The surface this nanobody covers, on a NUDIX domain-containing protein from Bacillota, is built from strands, helices and the loops between them. The helices carry a cluster of acidic side chains, the strands offer a mix of charged, polar and nonpolar ones, and the loops add several hydrophobic residues.

The target sequence: MQWPKTNIDHDRQVVRAIAVDEQQNYYFVKAHRDDIFGTGTFIETSGGGVESGEDLITALKRELREELGANVNILCKSGTVNDYYNLIHQHNINNYFLCRIDFFGEKHLIQEEIDDFHLSTLKLTYEEAVDAYEKQTDTKLGQLITNRELPFLRYAKELINNSI

The starting binder: EVQLVESGGGLVQPGGSLRLSCTASGMLSGVIAMGWYRQAPGNQRELAATISDRGRIDYADSVKGRFTISRDKNTVYLQMNSLKPEDTAVYYCHLLRVIRGVLFRSYWGQGTQVTVSS

Here is the predicted structure of the unmutated complex.
Amino acid sequence: MQWPKTNIDHDRQVVRAIAVDEQQNYYFVKAHRDDIFGTGTFIETSGGGVESGEDLITALKRELREELGANVNILCKSGTVNDYYNLIHQHNINNYFLCRIDFFGEKHLIQEEIDDFHLSTLKLTYEEAVDAYEKQTDTKLGQLITNRELPFLRYAKELINNSI
Amino acid sequence: EVQLVESGGGLVQPGGSLRLSCTASGMLSGVIAMGWYRQAPGNQRELAATISDRGRIDYADSVKGRFTISRDKNTVYLQMNSLKPEDTAVYYCHLLRVIRGVLFRSYWGQGTQVTVSS
């Protein structure tokens, strides 16, 4: 389920990662969201908006470092999916990447991520991640996140099983 | 944290006018919209007017042509003309922020009562 795509007048580039370690554990963020799109605590991929003058790869590495403390090798671009936020007239272009974690350092969360969003990291097996996404589909916002992201999680597993 | 302080409500006769104001303070990075929602007794809170950080304005159909939203920095105003009894509600200032381009958060004022006598 997606928001209607009427009344859009600008785009925002977003990068997101399916981040996996050598033991095939997958890394996500857990955030409390409370906005005009919905309220609840949800699991989703690490990522964020691309800043002015920043290319996608630079943005992706910055977001993973900041949110997960993860330094990664980017294995591939998995695809693109669109969100339409009619109330702010915005089209988000979500660029998904499969990333292998090289090593961890310190996270650099801002105060609002801690205080308002209760942002934390989840380390899950593939099966645990699928279950977590499926369990959050009891709300509209959870359905939107899961519909956007679960296909990329499944594709990541397929790619890893075949070669990586 | 974000705080929103509304003022300007009150009692007015049908056909009258009121001007609401709301000033935001605190951590104001990433504000992408400010506006007004209203809630009559027994009803759900509903949009009245919004103005985005890009200057885009939207009104509920029920107030279009009668209400005008404007913004000056961290203060948003709602000019309400030709008021009707149906406009009686608590009016809440709303502010929408985005963090890192993807994390949205709504903030609400305490509300100001508008009563249109009939």

Residues are numbered sequentially along each chain, not by an antibody scheme. Every structure and every change in binding here comes from computation, with nothing measured. Swaps are always in the binder, and each mutant is made from the running best, which changes only when a mutant outranks it.

## S106E

We begin in CDR3 with S106→E, which ranks lower than the starting design. The serine lies against target D35 and hydrogen-bonds to the backbone of D34 and I36. The mutant cannot be placed reliably, so we can only infer that a long acidic side chain fits this snug spot poorly.

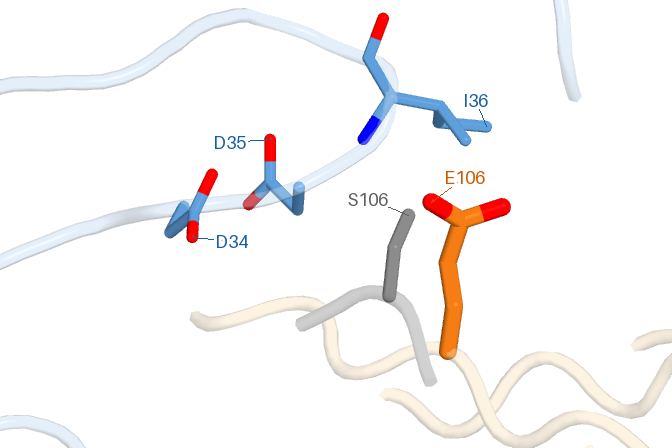
S106→E beside target D34, D35 and I36, with the old side chain gray, the new one orange and target residues blue. Dashes in these pictures mark polar contacts in a single prediction; a bond that most other predictions lack is treated as absent in the text.

## V102A

Predicted affinity falls with V102→A. Valine rests on target V14 and G48, and alanine, two methyl groups smaller, probably covers less of that surface. There is no dependable model of the mutant to confirm it.

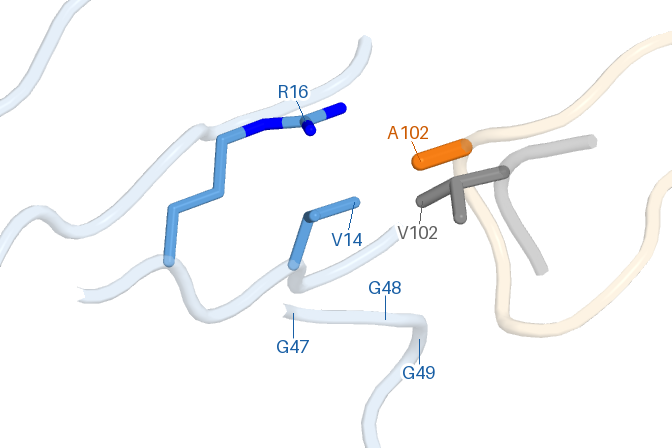
V102→A with target V14, R16 and G47 to G49.

## R105P

R105→P is predicted to weaken binding greatly. The arginine leans on target D34 and F117 and donates a hydrogen bond to the backbone of D116. Proline has neither the reach nor a donor, and its ring may also distort CDR3. No convincing bound arrangement emerges.

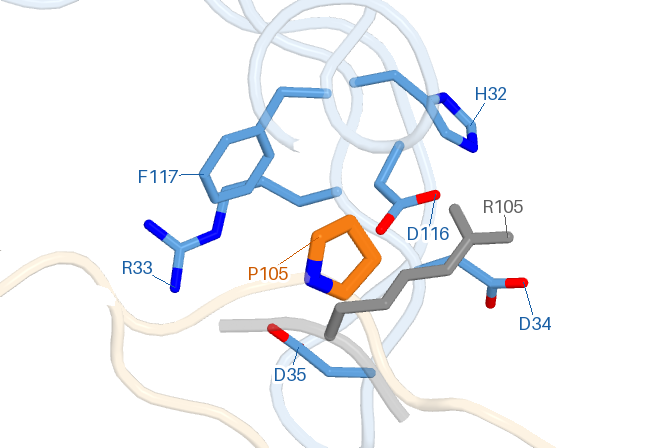
R105→P near target D34, D116 and F117.

## R100K

R100→K leaves predicted affinity about level, so arginine stays. Lysine keeps the salt bridges to target E63, E66 and E113 and the backbone hydrogen bond with G49, while giving up some packing and a bond to the backbone of H108. Positive charge, it seems, matters more here than the exact group carrying it.

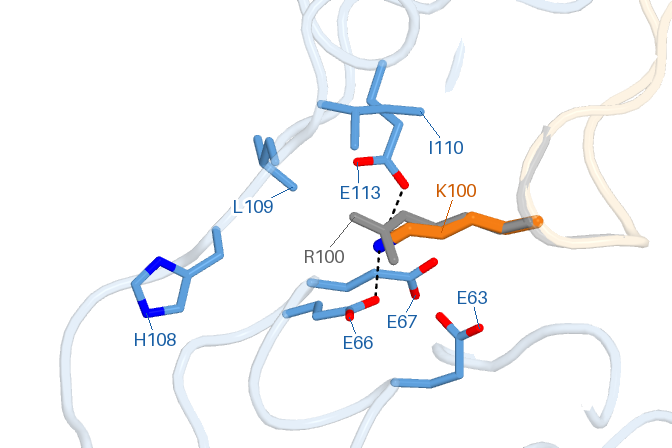
R100→K among target E63, E66, E67, H108 and E113.

## R54Q

Over in CDR2, R54→Q is expected to reduce affinity. The arginine lies against target H10, which a shorter, neutral glutamine may reach less well. That remains a guess, because the mutant's placement is uncertain.

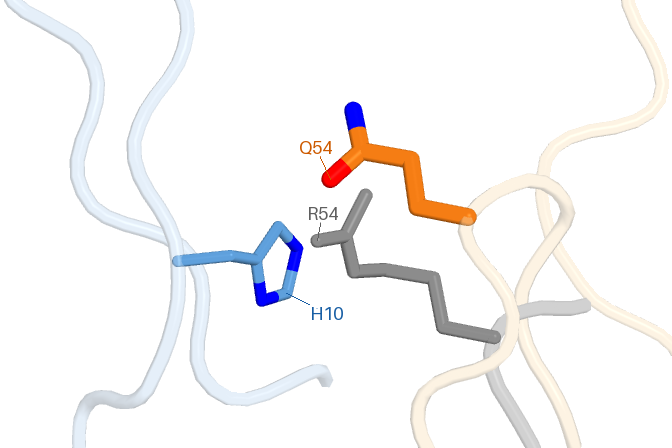
R54→Q next to target H10.

## I99V

With I99→V, the ranking hardly moves. Isoleucine touches target I110 and F117, and valine reaches both, along with E113. The extra carbon appears dispensable, but removing it brings no clear gain.

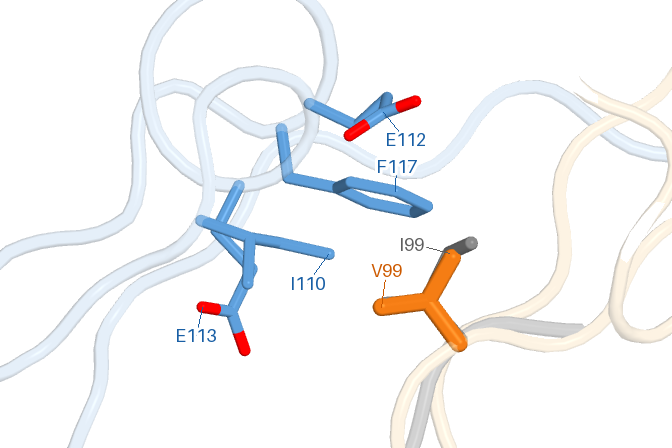
I99→V with target I110, E112, E113 and F117.

## R56I

The mutant carrying R56→I ranks lower. Arginine forms a salt bridge with target D9 and both touches and hydrogen-bonds to H89. Isoleucine can make neither polar interaction, a likely reason for the drop, although the new complex cannot be modelled with confidence.

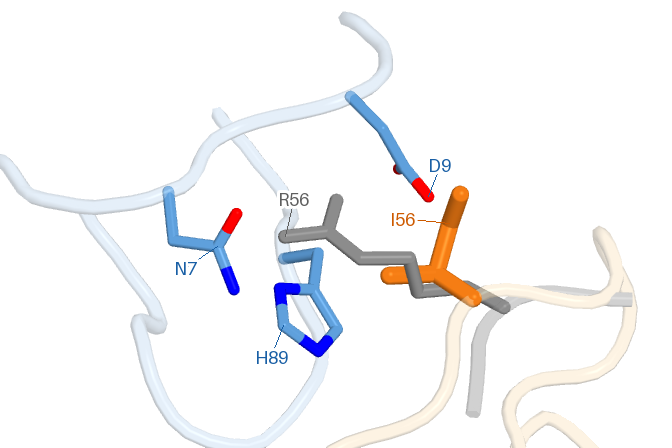
R56→I near target N7, D9 and H89.

## S29G + R100I

Predicted affinity falls sharply for S29→G + R100→I. Binder S29, in CDR1, has no lasting contact with the target, whereas R100 pairs with target E63, E66 and E113. Putting a hydrocarbon among those acids is the natural suspect, but the swaps come together and yield no trustworthy structure, so we cannot divide the blame.

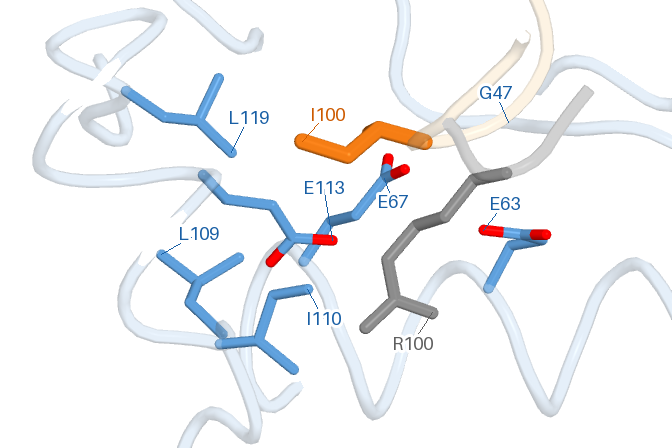
R100→I among target E63, E67, I110 and E113.

## L103I

L103→I ranks about even with the running best. Both isomers contact target F117, and isoleucine also reaches A31. Elsewhere, binder Y107 loses its hydrogen bond to target D116, and binder E1 comes close to that same acid, so small gains and costs may cancel.

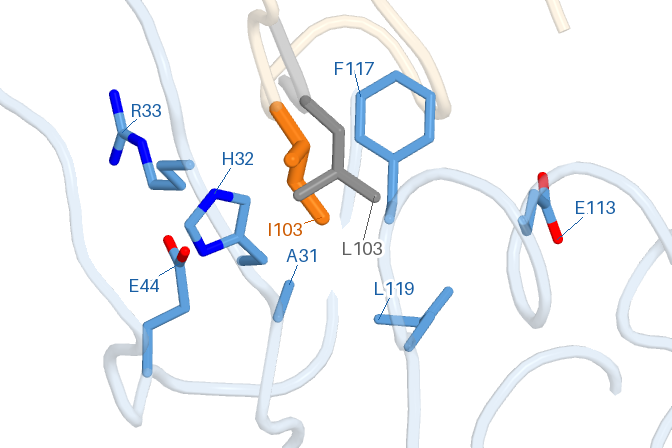
L103→I with target A31, E44, E113 and F117.

## V102Y + Y107K

Together, V102→Y + Y107→K are predicted to weaken binding. One swap puts a bulky ring where valine meets target V14 and G48, and the other removes the tyrosine that hydrogen-bonds to target D116. Either could be responsible, and the mutant settles into no reliable position that would tell us more.

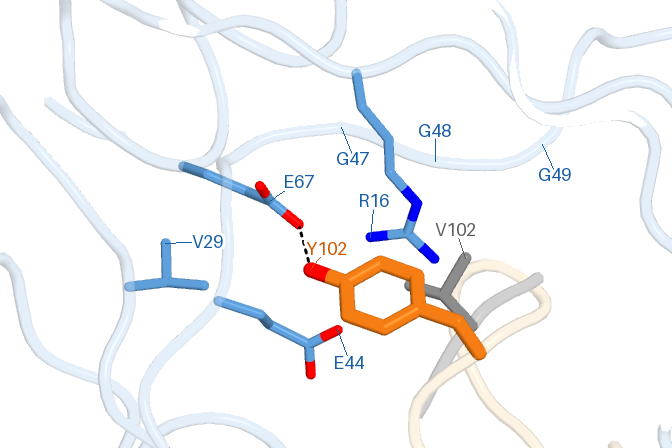
V102→Y near target R16, E44, G47 to G49 and E67.

## L96F

L96→F makes little difference to predicted affinity. Leucine touches only target I36, while phenylalanine spreads across D35, I36, F37 and I88. The contacts don't explain why this broader packing earns nothing, and the swap is not kept.

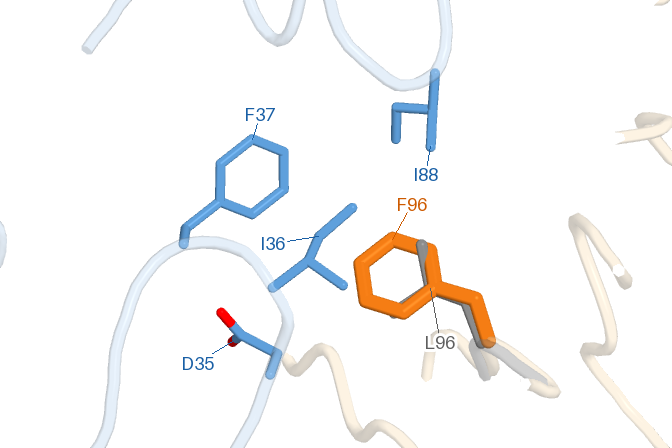
L96→F against target D35, I36, F37 and I88.

## S106D

S106→D ranks alongside the starting design, which is still the running best. Aspartate keeps the contacts with target D35 and I36 but loses the backbone bond with D34. Meanwhile, target D116 gains a salt bridge from binder R105 and loses its hydrogen bond with Y107. Since aspartate is tolerated, charge alone cannot account for the glutamate result, and length may be the difference.

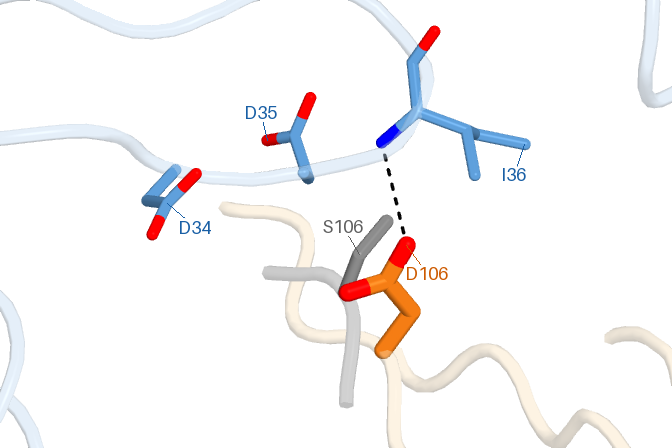
S106→D beside target D34, D35 and I36.

## L103R

L103→R is expected to enhance affinity, and this mutant becomes the running best. Like leucine, arginine lies against target F117, but it also forms salt bridges with E44, E67 and E113. Its long stem apparently does the leucine's job while its charged tip reaches the acids, outweighing a lost contact between binder R105 and target D34.

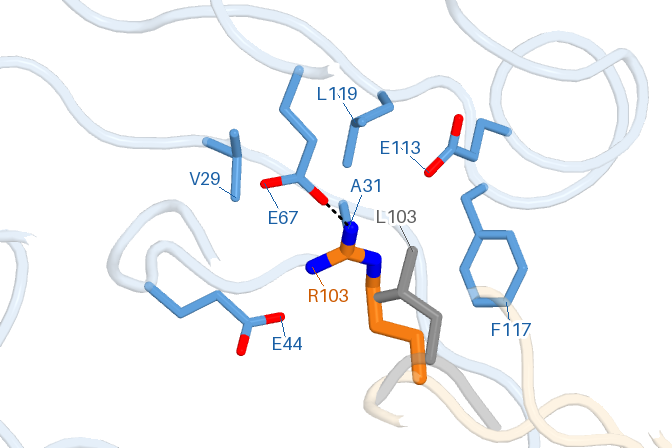
L103→R among target E44, E67, E113 and F117.

## L96F + V102E

With L96→F + V102→E, predicted affinity rises, and both swaps join R103 in the running best. Phenylalanine again extends from target I36 onto D35, F37 and I88. Glutamate preserves valine's contacts with target V14 and G48, adding a salt bridge to R12 and hydrogen bonds to Q90 and N92. Nearby, binder I99 leaves target I110, and binder R100 loses its backbone bond with target G49 but escapes the like charge of R62.

Because L96→F alone changed little, the glutamate is the likelier source of the gain. That earlier mutant lacked R103, however, so the comparison is imperfect.

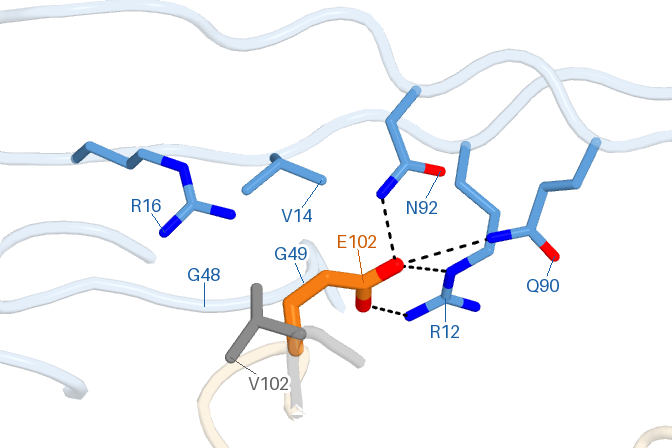
V102→E with target R12, V14, G48, Q90 and N92.

## S52F

S52→F, in CDR2, is predicted to strengthen binding and is carried forward. Serine makes no consistent contact, whereas the phenyl ring reaches target I88 and H89, plausibly covering surface that was left open. Binder R56 also picks up a hydrogen bond to target H89 in this model, while binder R54 loses one to target H10.

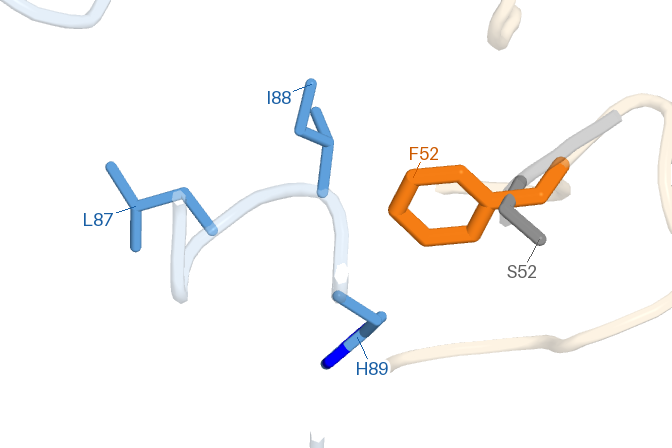
S52→F beside target L87, I88 and H89.

## E102Y

E102→Y ranks lower than the running best, so glutamate stays. Tyrosine makes broad contact with target R12, V14, R16, G47 and G48 and forms hydrogen bonds to R12 and R16. Yet the salt bridge with R12 and the bonds to Q90 and N92 are gone, suggesting that this site favors a well-matched carboxylate over bulk.

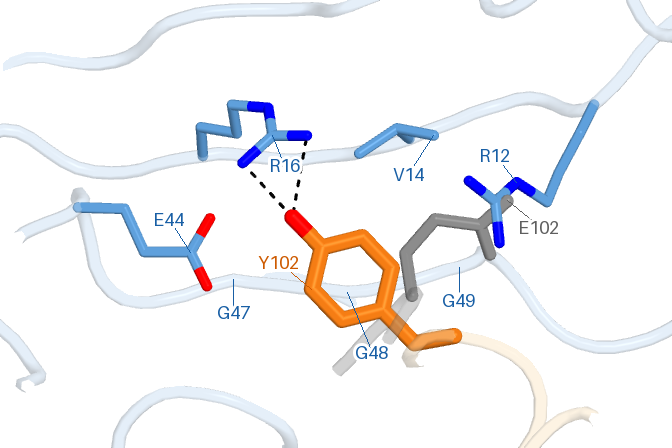
E102→Y near target R12, V14, R16 and G48.

## F52N

F52→N is expected to reduce affinity, and phenylalanine is retained. Where the ring covers target I88 and H89, the smaller, polar asparagine only grazes H89. This agrees with the serine comparison: position 52 seems to benefit from a large nonpolar side chain.

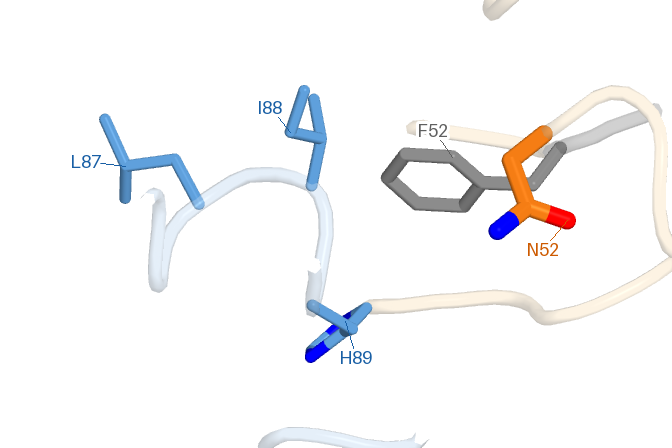
F52→N beside target L87, I88 and H89.

## What the predictions favor

The best design overall carries S52→F + L96→F + V102→E + L103→R. It ranks far higher than the start, and its interface is predicted with confidence.

Its sequence: EVQLVESGGGLVQPGGSLRLSCTASGMLSGVIAMGWYRQAPGNQRELAATIFDRGRIDYADSVKGRFTISRDKNTVYLQMNSLKPEDTAVYYCHLFRVIRGERFRSYWGQGTQVTVSS

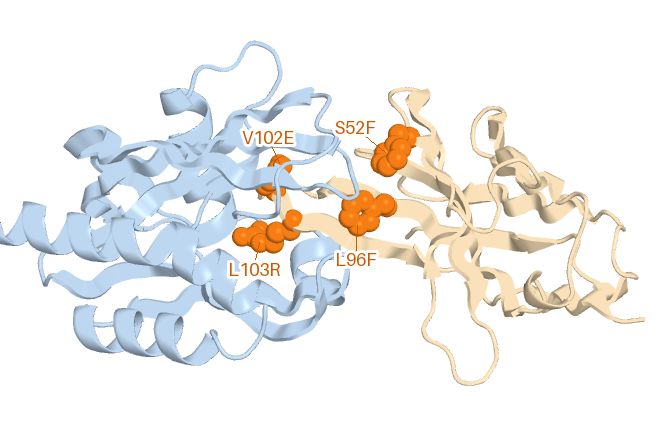
The whole final complex, with the target pale blue, the binder pale orange and side chains that differ from the start as orange spheres.

Against this target, the predictions favor a CDR3 whose charges match their immediate neighbors. Binder positions 100 and 103 face the acidic cluster and suit long, positive side chains: arginine or lysine at 100, arginine at 103. Between them, position 102 does best as glutamate, facing target R12, Q90 and N92.

Nonpolar packing surrounds those charges. The models favor phenylalanine at binder 52, against target I88 and H89. Binder F104 sits on target F37, Y85 and I88, though no swap tests its importance. There is latitude at binder 96, for leucine or phenylalanine, and at 99, for isoleucine or valine.

The predictions also favor keeping the binder's arginines at 54, 56 and 105. They argue against proline at 105, glutamate at 106, alanine or tyrosine at 102, a small polar residue at 52 and, probably, a hydrophobic replacement for the charge at 100.